An arginine on a loop of our target lay against the binder's second helix, held by two acidic side chains at once. The target was a dinitrogenase iron-molybdenum cofactor biosynthesis domain-containing protein from a Thermoprotei archaeon, and its partner was an 81-residue minibinder. Every complex here was modelled, and every binding outcome was predicted rather than measured.

Target sequence: MGFRGRYGYRGGRGQGAGWGGGPPFMNVNLPSLQPPPQGGIRIAVATMDDKGLSSVIAPRFARAPFMTIIDVVQGKVISVKPISNPFSQVPRGAGSGLGQWLLSIGTSVVIGPHVGPNLGMILQQAGVRIELVPPGTPVIYALRKLGIMV

Starting binder: FNWLKIDIKELEKEFKKSKKKILKEVRKELSHLSKDIREYIVMVVDAYLLDYFEDIIEFIDMMKAAESGGGAAAAAAAAAQ

The predicted pose of the binder on its target:
Amino acid sequence: MGFRGRYGYRGGRGQGAGWGGGPPFMNVNLPSLQPPPQGGIRIAVATMDDKGLSSVIAPRFARAPFMTIIDVVQGKVISVKPISNPFSQVPRGAGSGLGQWLLSIGTSVVIGPHVGPNLGMILQQAGVRIELVPPGTPVIYALRKLGIMV
Amino acid sequence: FNWLKIDIKELEKEFKKSKKKILKEVRKELSHLSKDIREYIVMVVDAYLLDYFEDIIEFIDMMKAAESGGGAAAAAAAAAQ
């Protein structure tokens, strides 16, 4: 089966997230994370499961089942935290919501497949480095390609 | 341009039909490749189409909300940036 996981045709039915006043992801439980380590970088990886470095890159970024949060200090991995992606099944605004959340947790680099326009714009405007890798790429391979010791 | 007249439900229905046709044609054009490689490429194209369409629908929803609310247009524009 490989990379043919459920994509879920969301149908796109939902309240527009665009009315003023409230945050666009108020109905999403956002995990609490410690800040990135001093002198380190936080990398968010769009992954298919919760197996950390043994996982593979998902076919969609904002709808990936997991975001695997990896903290790196001095080129070495010091933390690997797979998180069930709270935006994977929202009716609308997965790219926008995920982008804002990744900024809020101090993400400096993302690794994943092609990003949609909304996620891409948010990350680029914030100066987040976007590393594109093909779906199915092992996480550990992608990290080594960036010069990170695992 | 009249954003309020766009029927998002109908547009989603039409997108599903068109995507199926597109992917069927991609499979036909890749019929000389191994099944594994062909299906991998189809999966990548499908993912790309879904991501773009979802962002287009989100944009249309924002524009419909802006037109129906008047004052909400300024708030939505400010919030979106």
């Amino acid at each position: 089966m490989g990379f043919r996981g459920r994509y879920g045709y969301r149908g796109g039915r939902g309240q527009g997230a665009g009315w003023g006043g409230g945050p666009p992801f108020m109905n999403v439980n956002l995990p609490s994370l410690q800040p990135p380590p001093q002198g380190g970088i936080r990398i968010a990886v769009a992954t298919m499961d919760d197996k950390g470095l043994s996982s593979v890159i998902a076919p969609r970024f904002a709808r990936a089942p997991f975001m695997t949060i990896i903290d790196v200090v001095q080129g070495k991995v010091i933390s690997v935290k797979p998180i069930s992606n709270p935006f994977s099944q929202v009716p609308r605004g997965a790219g926008s919501g995920l982008g804002q959340w990744l900024l809020s947790i101090g993400t400096s680099v993302v690794i994943g497949p092609h990003v949609g326009p909304n996620l891409g714009m948010i990350l680029q405007q914030a100066g987040v480095r976007i590393e594109l890798v093909p779906p199915g790429t092992p996480v550990i391979y992608a990290l080594r390609k960036l010069g990170i010791m695992v | 341009f009249n954003w309020l007249k766009i029927d998002i439900k109908e547009l989603e229905k039409e997108f599903k039909k068109s995507k199926k046709k597109i992917l069927k044609e991609v499979r036909k054009e890749l019929s000389h490749l191994s099944k594994d490689i062909r299906e991998y490429i189809v999966m990548v194209v499908d993912a790309y189409l879904l991501d773009y369409f979802e962002d287009i629908i989100e944009f249309i929803d924002m524009m419909k909300a802006a037109e129906s609310g008047g004052g909400a247009a300024a708030a939505a524009a400010a919030a979106a940036q």

That arginine was the target's R60, and its acidic partners were the binder's D51 and E54. Each variant was made from, and compared with, the best design so far, which I will call the reference.

## Y48T and L50Y

We began on the binder's second helix, where Y48 rested against target H114 and L50 against target R60. The Y48T, L50Y variant seemed, in the prediction, to bind much less strongly than the starting design. Y50 still lay against R60, but T48 hardly reached H114, and in the shifted pose binder D51 hydrogen-bonded to that histidine. Threonine may have been too short to replace the ring.

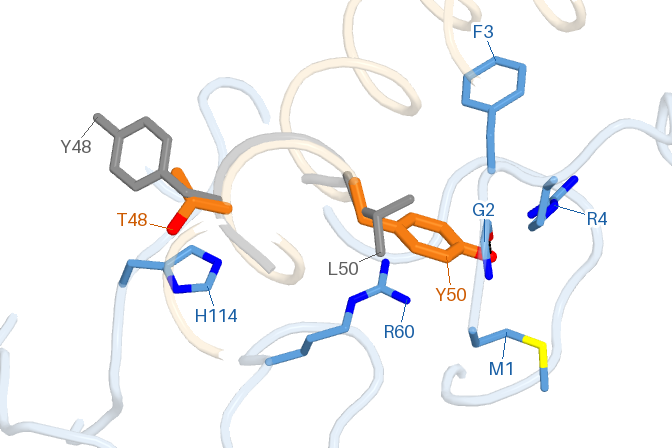
L50Y and Y48T near target R60 and H114, with the old binder overlaid on the new pose, old side chains gray, new ones orange and target residues blue. The close-ups each come from a single predicted structure, whose polar contacts are dashed; only those that persist from model to model count as bonds in the text.

## Y40W and A75P

Y40W enlarged a ring that touched target P135 and hydrogen-bonded to its backbone, while A75P changed a third-helix residue with no lasting target contact. When binding was computed, this variant came out weaker than the reference. W40 kept the hydrogen bond but leaned on target P134 instead. The larger ring may have fitted less well, or proline may have disturbed the helix.

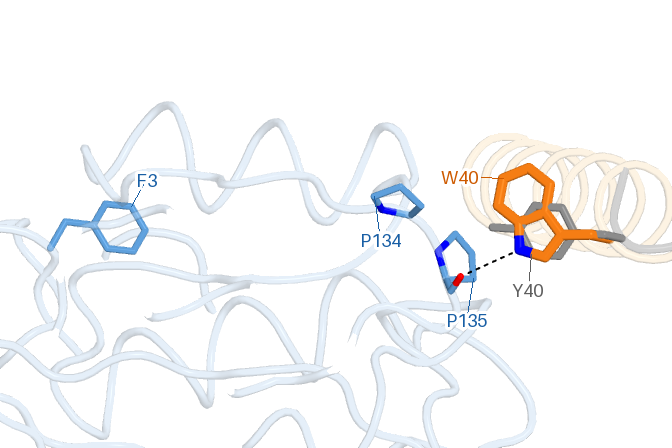
Y40W beside target P134 and P135.

## K9Q and K16V

K9Q and K16V replaced two first-helix lysines, neither in steady contact with the target. The predicted grip neither tightened nor loosened appreciably, so the reference stayed. Q9 just grazed target R13 and V16 found no partner, which suggested that these positions contributed little to the interface.

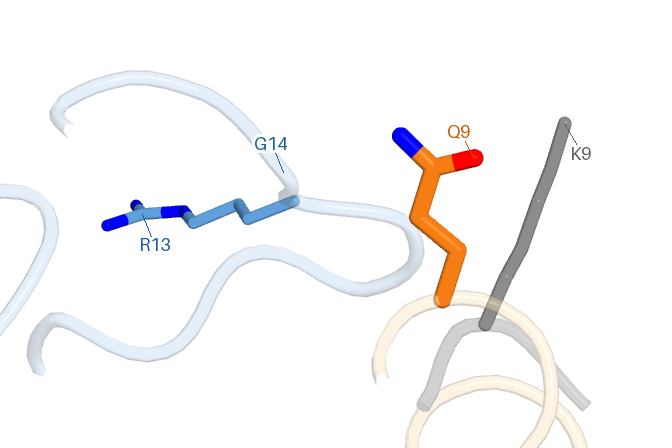
K9Q near target R13 and G14.

## F59N and A79L

F59N, on the second helix, and A79L, on the third, also changed residues without a regular target partner. This variant appeared in the model to bind more strongly, and it became the reference. N59 made a hydrogen bond to target N118, while L79 remained unengaged. As the pose adjusted, binder E58 settled against target G93 and binder Y40 lost its packing on target P135. The pairing of two amides was a plausible source of the gain, though neither mutation was tested alone.

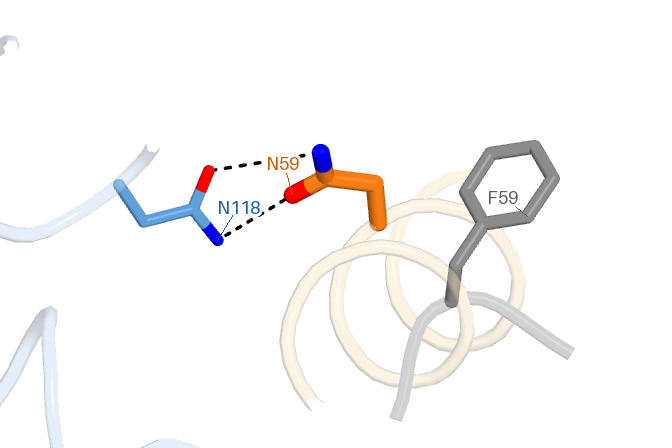
F59N beside target N118.

## Y52F and E54F

Y52F took the hydroxyl off a second-helix ring lying against target P117, and E54F replaced the glutamate bridging target R60 and R63. Assessed for binding, the variant was predicted to fall far below the reference. F52 stayed on P117, and F54 lay against R63 with both salt bridges gone. A neutral ring was probably a poor substitute for a negative charge between two arginines.

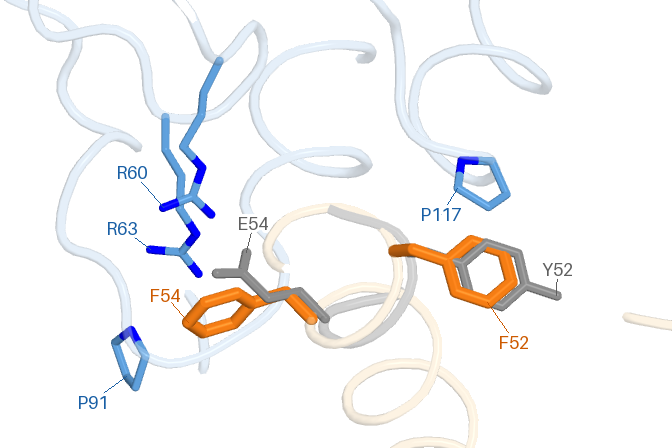
E54F and Y52F with target R60, R63 and P117, the old binder overlaid on the new pose.

## Y52M and D55T

Y52M removed the ring next to target P117. D55T changed an aspartate, one turn along, that touched target P117 and N118 and hydrogen-bonded to the N118 backbone. The modelled grip loosened. M52 had no stable contact, T55 kept only P117, and binder E58 and N59 lost their hydrogen bonds to target S96 and N118, respectively. The aspartate may have helped hold this whole polar cluster in position.

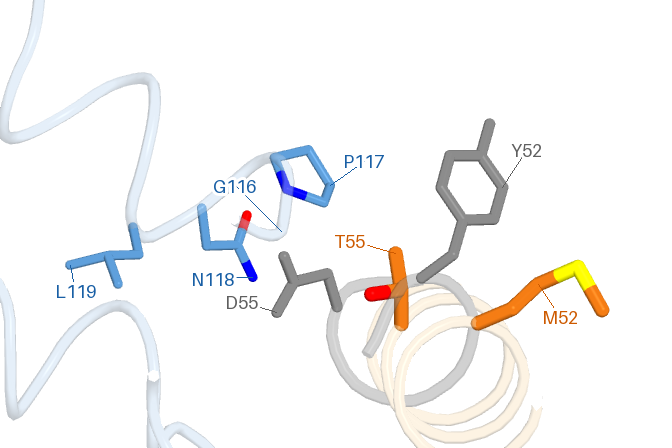
D55T and Y52M near target P117 and N118.

## Y40F and D55Y

Y40F and D55Y each replaced a residue hydrogen-bonded to the target's backbone, at P135 and N118 respectively. By the prediction, this variant seemed to bind far more weakly than the reference. Both bonds disappeared. F40 moved against target G136, while Y55 spread along target H114 through P117 and hydrogen-bonded to H114. The added surface apparently could not make up for the lost backbone anchors.

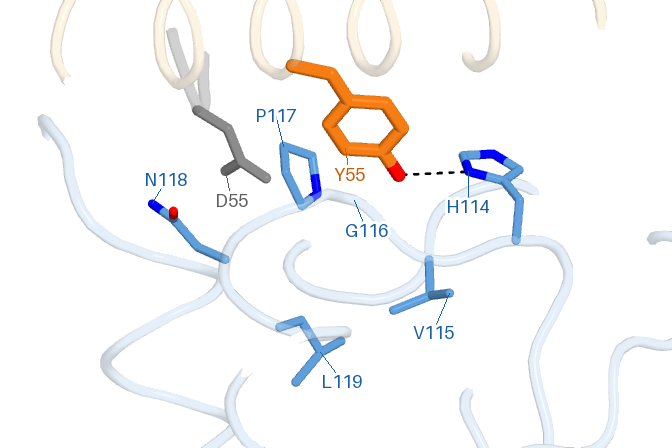
D55Y along the target stretch from H114 to L119.

## E54D and D55T

E54D shortened the acid between target R60 and R63, and D55T replaced the one bonded to the backbone of target N118. Computed binding was much weaker than for the reference. D54 retained both salt bridges, and T55 touched target P117 and N118 but lacked the backbone bond. That missing bond was a likely cost, although the shorter reach of D54 could also have mattered.

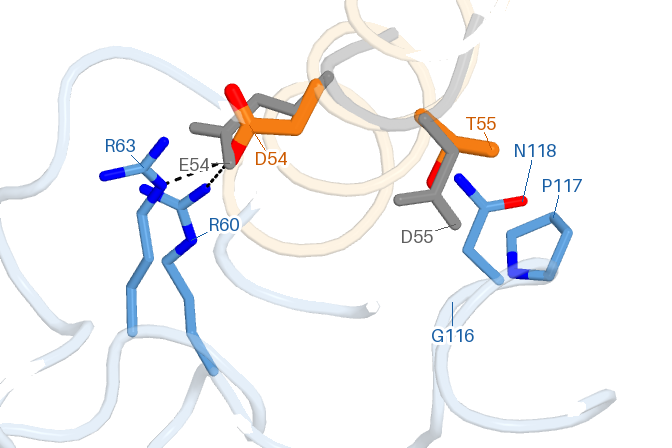
D55T and E54D with target R60, R63, P117 and N118, the old binder overlaid on the new pose.

## Y52E and D61V

Y52E put an acid where the ring had met target P117, while D61V removed a second-helix acid that formed a salt bridge with target R92. The predicted grip tightened, and both mutations were carried into the new reference. E52 still touched P117 and added a hydrogen bond to target H114. V61 only brushed R92, but binder L79 now lay against that arginine. Either new contact may have outweighed the lost salt bridge.

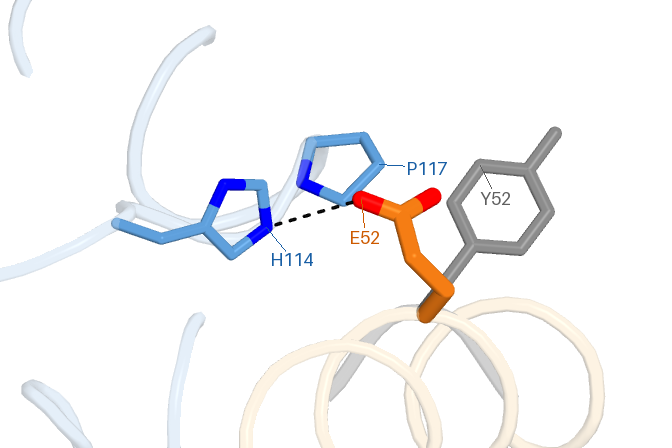
Y52E with target H114 and P117.

## E58S and M62V

E58S shortened a residue that touched target G93 and hydrogen-bonded to target S96 and N118. M62V changed a second-helix neighbour with no persistent contact. The variant seemed, as modelled, to bind about as strongly as the reference, and it was not kept. V62 stayed unengaged, while S58 hydrogen-bonded to the G93 backbone, perhaps compensating for the bonds it gave up.

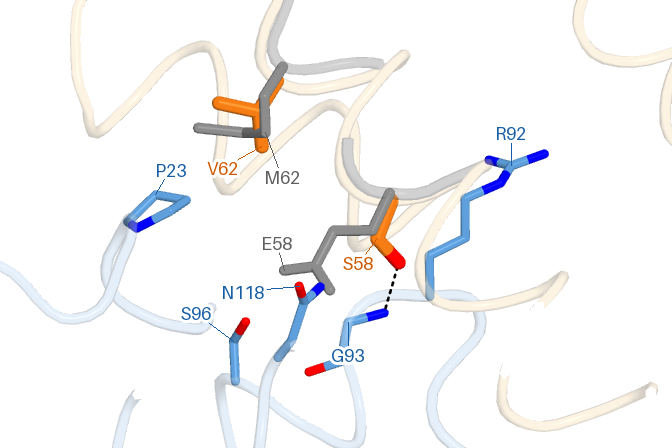
E58S and M62V near target G93, S96 and N118.

## D55L and V61E

D55L put a hydrophobic side chain in place of the aspartate at target P117 and N118, and V61E restored an acid where valine had skimmed target R92. On binding, the prediction placed this variant far below the reference. E61 recovered the R92 salt bridge, but L55 kept only P117, and binder E52 lost both target H114 and P117. Leucine's side chain could not accept a hydrogen bond, and that loss probably outweighed the restored bridge.

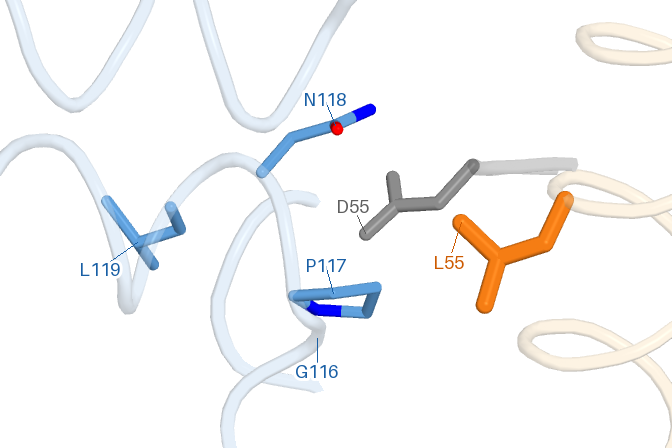
D55L near target P117 and N118.

## L50N and E52Q

L50N replaced the leucine against target R60, and E52Q neutralized the glutamate at target H114 and P117. The computed grip slackened. In a shifted pose, N50 hydrogen-bonded to target N118, Q52 had no steady partner, and binder A47 left target P59. Either the leucine's packing or the glutamate's charge may have been helping to seat the helix.

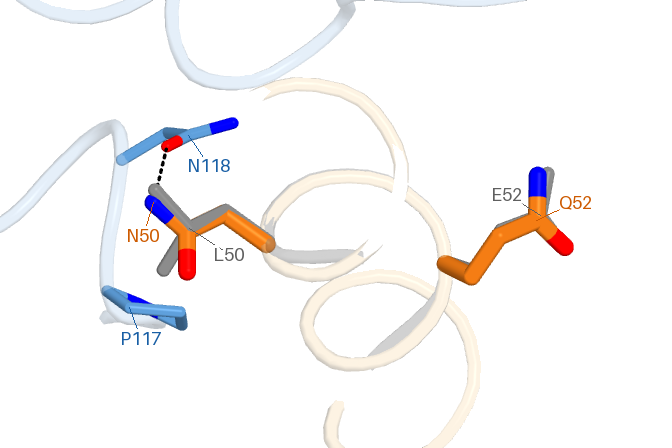
E52Q and L50N with target P117 and N118, the old binder overlaid on the new pose.

## N59T and L79F

N59T changed the asparagine bonded to target N118. L79F enlarged the leucine that lay against target R92 and shared a backbone-to-backbone hydrogen bond with it. The prediction suggested weaker binding than the reference. T59 lost contact, and F79 still touched R92 but without the backbone bond. Each position had given up a hydrogen bond, so either could have been responsible.

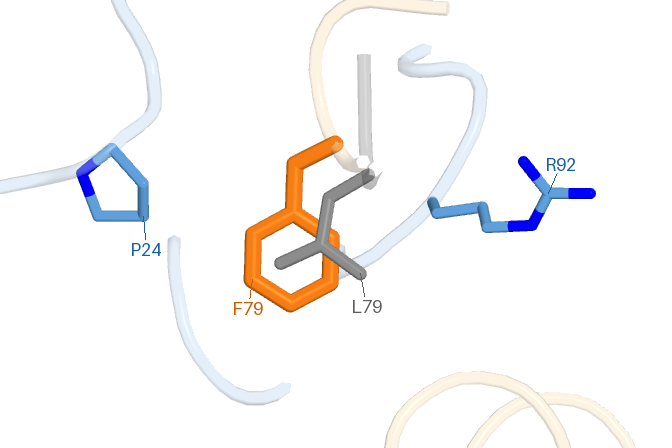
L79F near target P24 and R92.

## E58Y and A65V

E58Y put a ring in place of the glutamate at target G93, S96 and N118, while A65V changed an unengaged second-helix residue. Predicted binding was about level with the reference, which stayed in place. Y58 rested on G93 and S96 without the hydrogen bonds. The binder's third helix gained contacts with target P24, F25 and M26, possibly offsetting packing lost at target P59 and H114.

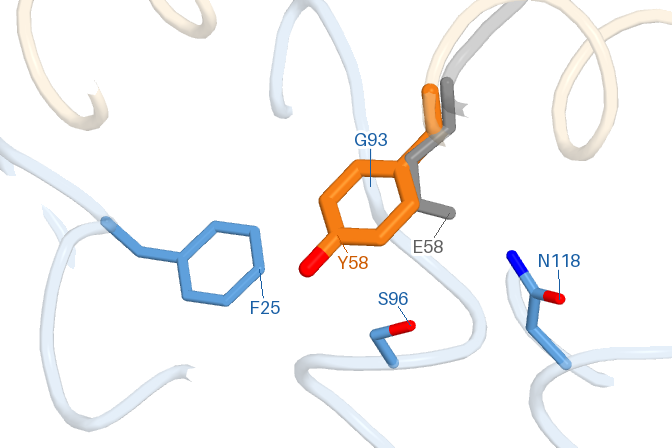
E58Y with target F25, G93, S96 and N118.

## I8N and E52R

I8N changed a first-helix isoleucine that only grazed target R92, and E52R reversed the charge beside target H114 and P117. The modelled grip loosened sharply. N8 made no lasting contact, R52 lost H114 and scarcely reached P117, and binder N59 lost its bond to target N118. A positive charge probably suited this arginine-rich site poorly, though losing the isoleucine might also have unsettled the binder's own packing.

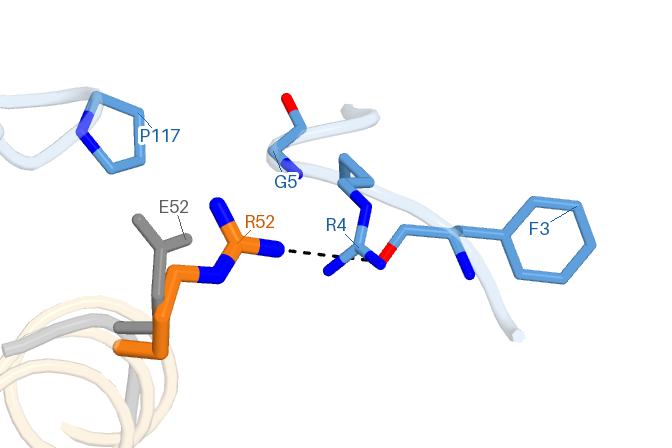
E52R near target F3, R4 and P117, the old binder overlaid on the new pose.

## V44L and E54F

V44L enlarged a second-helix residue in glancing contact with target P135, and E54F removed the acid bridging target R60 and R63. This variant seemed, by the calculation, to bind far less strongly than the reference. It could not be placed reliably on the target, so there were no new contacts to interpret. The result was at least consistent with a need for the charge at binder position 54.

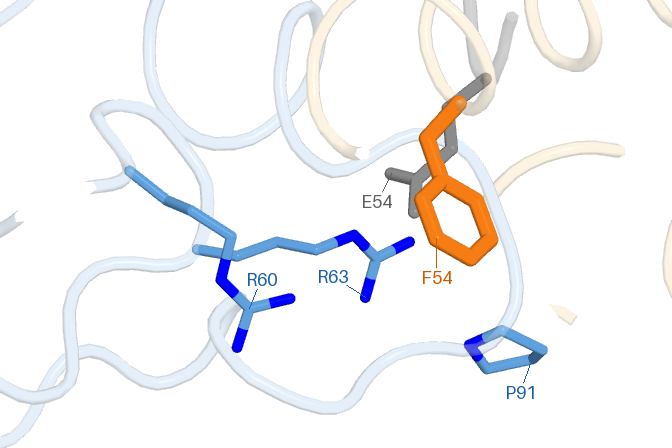
E54F with target R60, R63 and P91.

## L50D and L79K

L50D and L79K put charges in place of the leucines lying against target R60 and R92, respectively. When binding was predicted, the variant fell short of the reference. D50 formed a salt bridge with R60, but K79 lost R92 and binder A47 slipped off target P59. Repulsion between lysine and arginine was one plausible cause, and the loss of nonpolar packing against R60 was another.

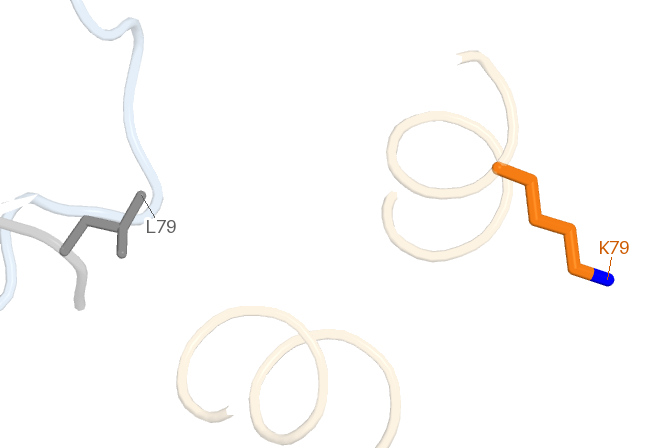
L79K with the old binder overlaid on the new pose and no target residue near enough to draw.

## Y48L and E58P

Y48L replaced the ring against target H114, and E58P replaced the glutamate at target G93, S96 and N118. The expected grip weakened greatly. No dependable pose emerged, so contacts could not explain why. Since variants with serine or tyrosine at binder position 58 had held level, proline's tendency to break a helix was a reasonable suspect, alongside the loss of the Y48 ring.

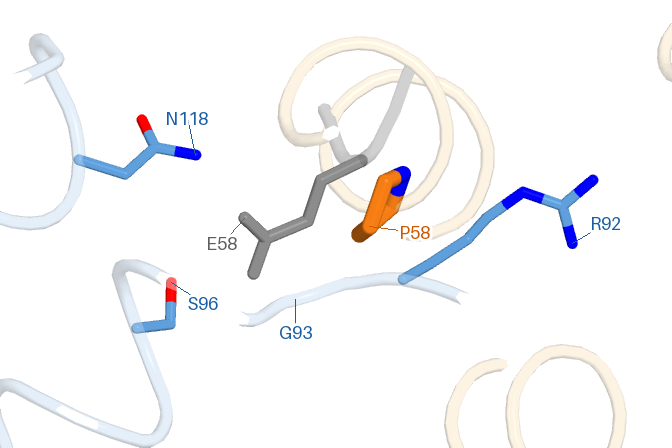
E58P near target G93, S96 and N118, the variant overlaid on the earlier design's pose.

## A47V and Q81L

A47V enlarged the alanine tucked against target P59 and R60, and Q81L changed the binder's terminal residue, which lightly touched target P91 and R92. The variant appeared in the model to bind less strongly than the reference. V47 kept both contacts, while L81 had no steady partner. These small contact changes did not clearly explain the drop, though branched valine may have suited the helix less well than alanine.

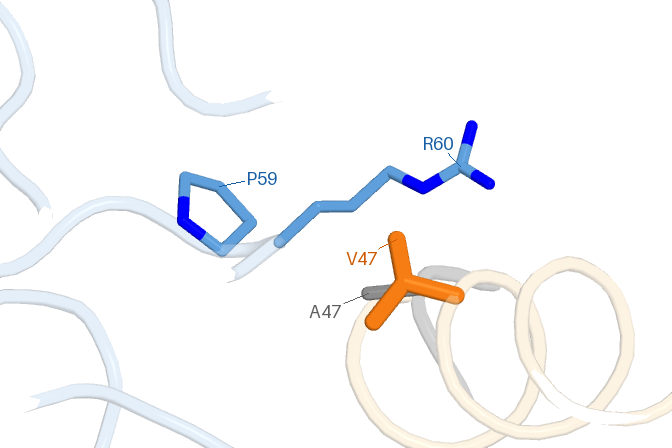
A47V beside target P59 and R60.

## What the predictions favored

The best design overall carried Y52E, F59N, D61V and A79L. It was predicted to bind more strongly than the start, and its interface was modelled with confidence.

Final binder: FNWLKIDIKELEKEFKKSKKKILKEVRKELSHLSKDIREYIVMVVDAYLLDEFEDIIENIVMMKAAESGGGAAAAAAALAQ

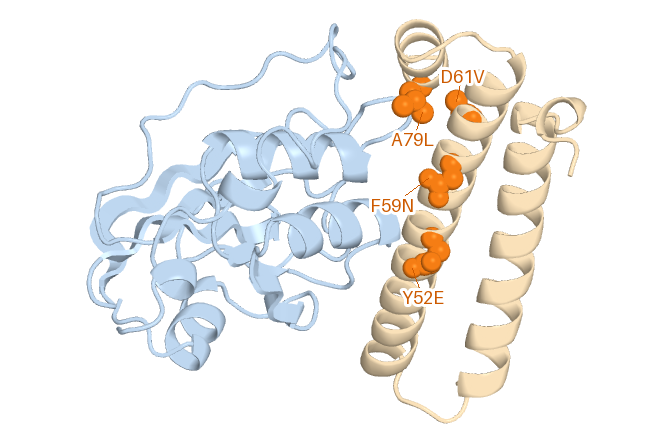
The whole final complex, with the target pale blue, the binder pale orange and side chains that differ from the start as orange spheres.

So what did this target want? Mutations always came in pairs, so each preference is an inference. Above all, the predictions favored an acidic face on the binder's second helix, with D51 and E54 meeting target R60, E54 also reaching target R63, and D55 bonded to the backbone of target N118. Beside these, they favored a glutamate at binder position 52 for target H114 and an asparagine at 59 for target N118.

Around that polar centre, they favored keeping the binder's small A47 and nonpolar L50 against target R60, and its tyrosines Y40 and Y48 at target P135 and H114. Target R92 was held by binder E12, I57 and L79, and an acid at binder position 61 appeared dispensable. Position 58 was permissive, accepting serine or tyrosine.

The changes to avoid, by these predictions, were replacing the binder's E54 or D55, putting a positive charge at 52 or 79, and introducing proline into its helices. An extra salt bridge did not rescue variants that had also lost a hydrogen bond to the target's backbone.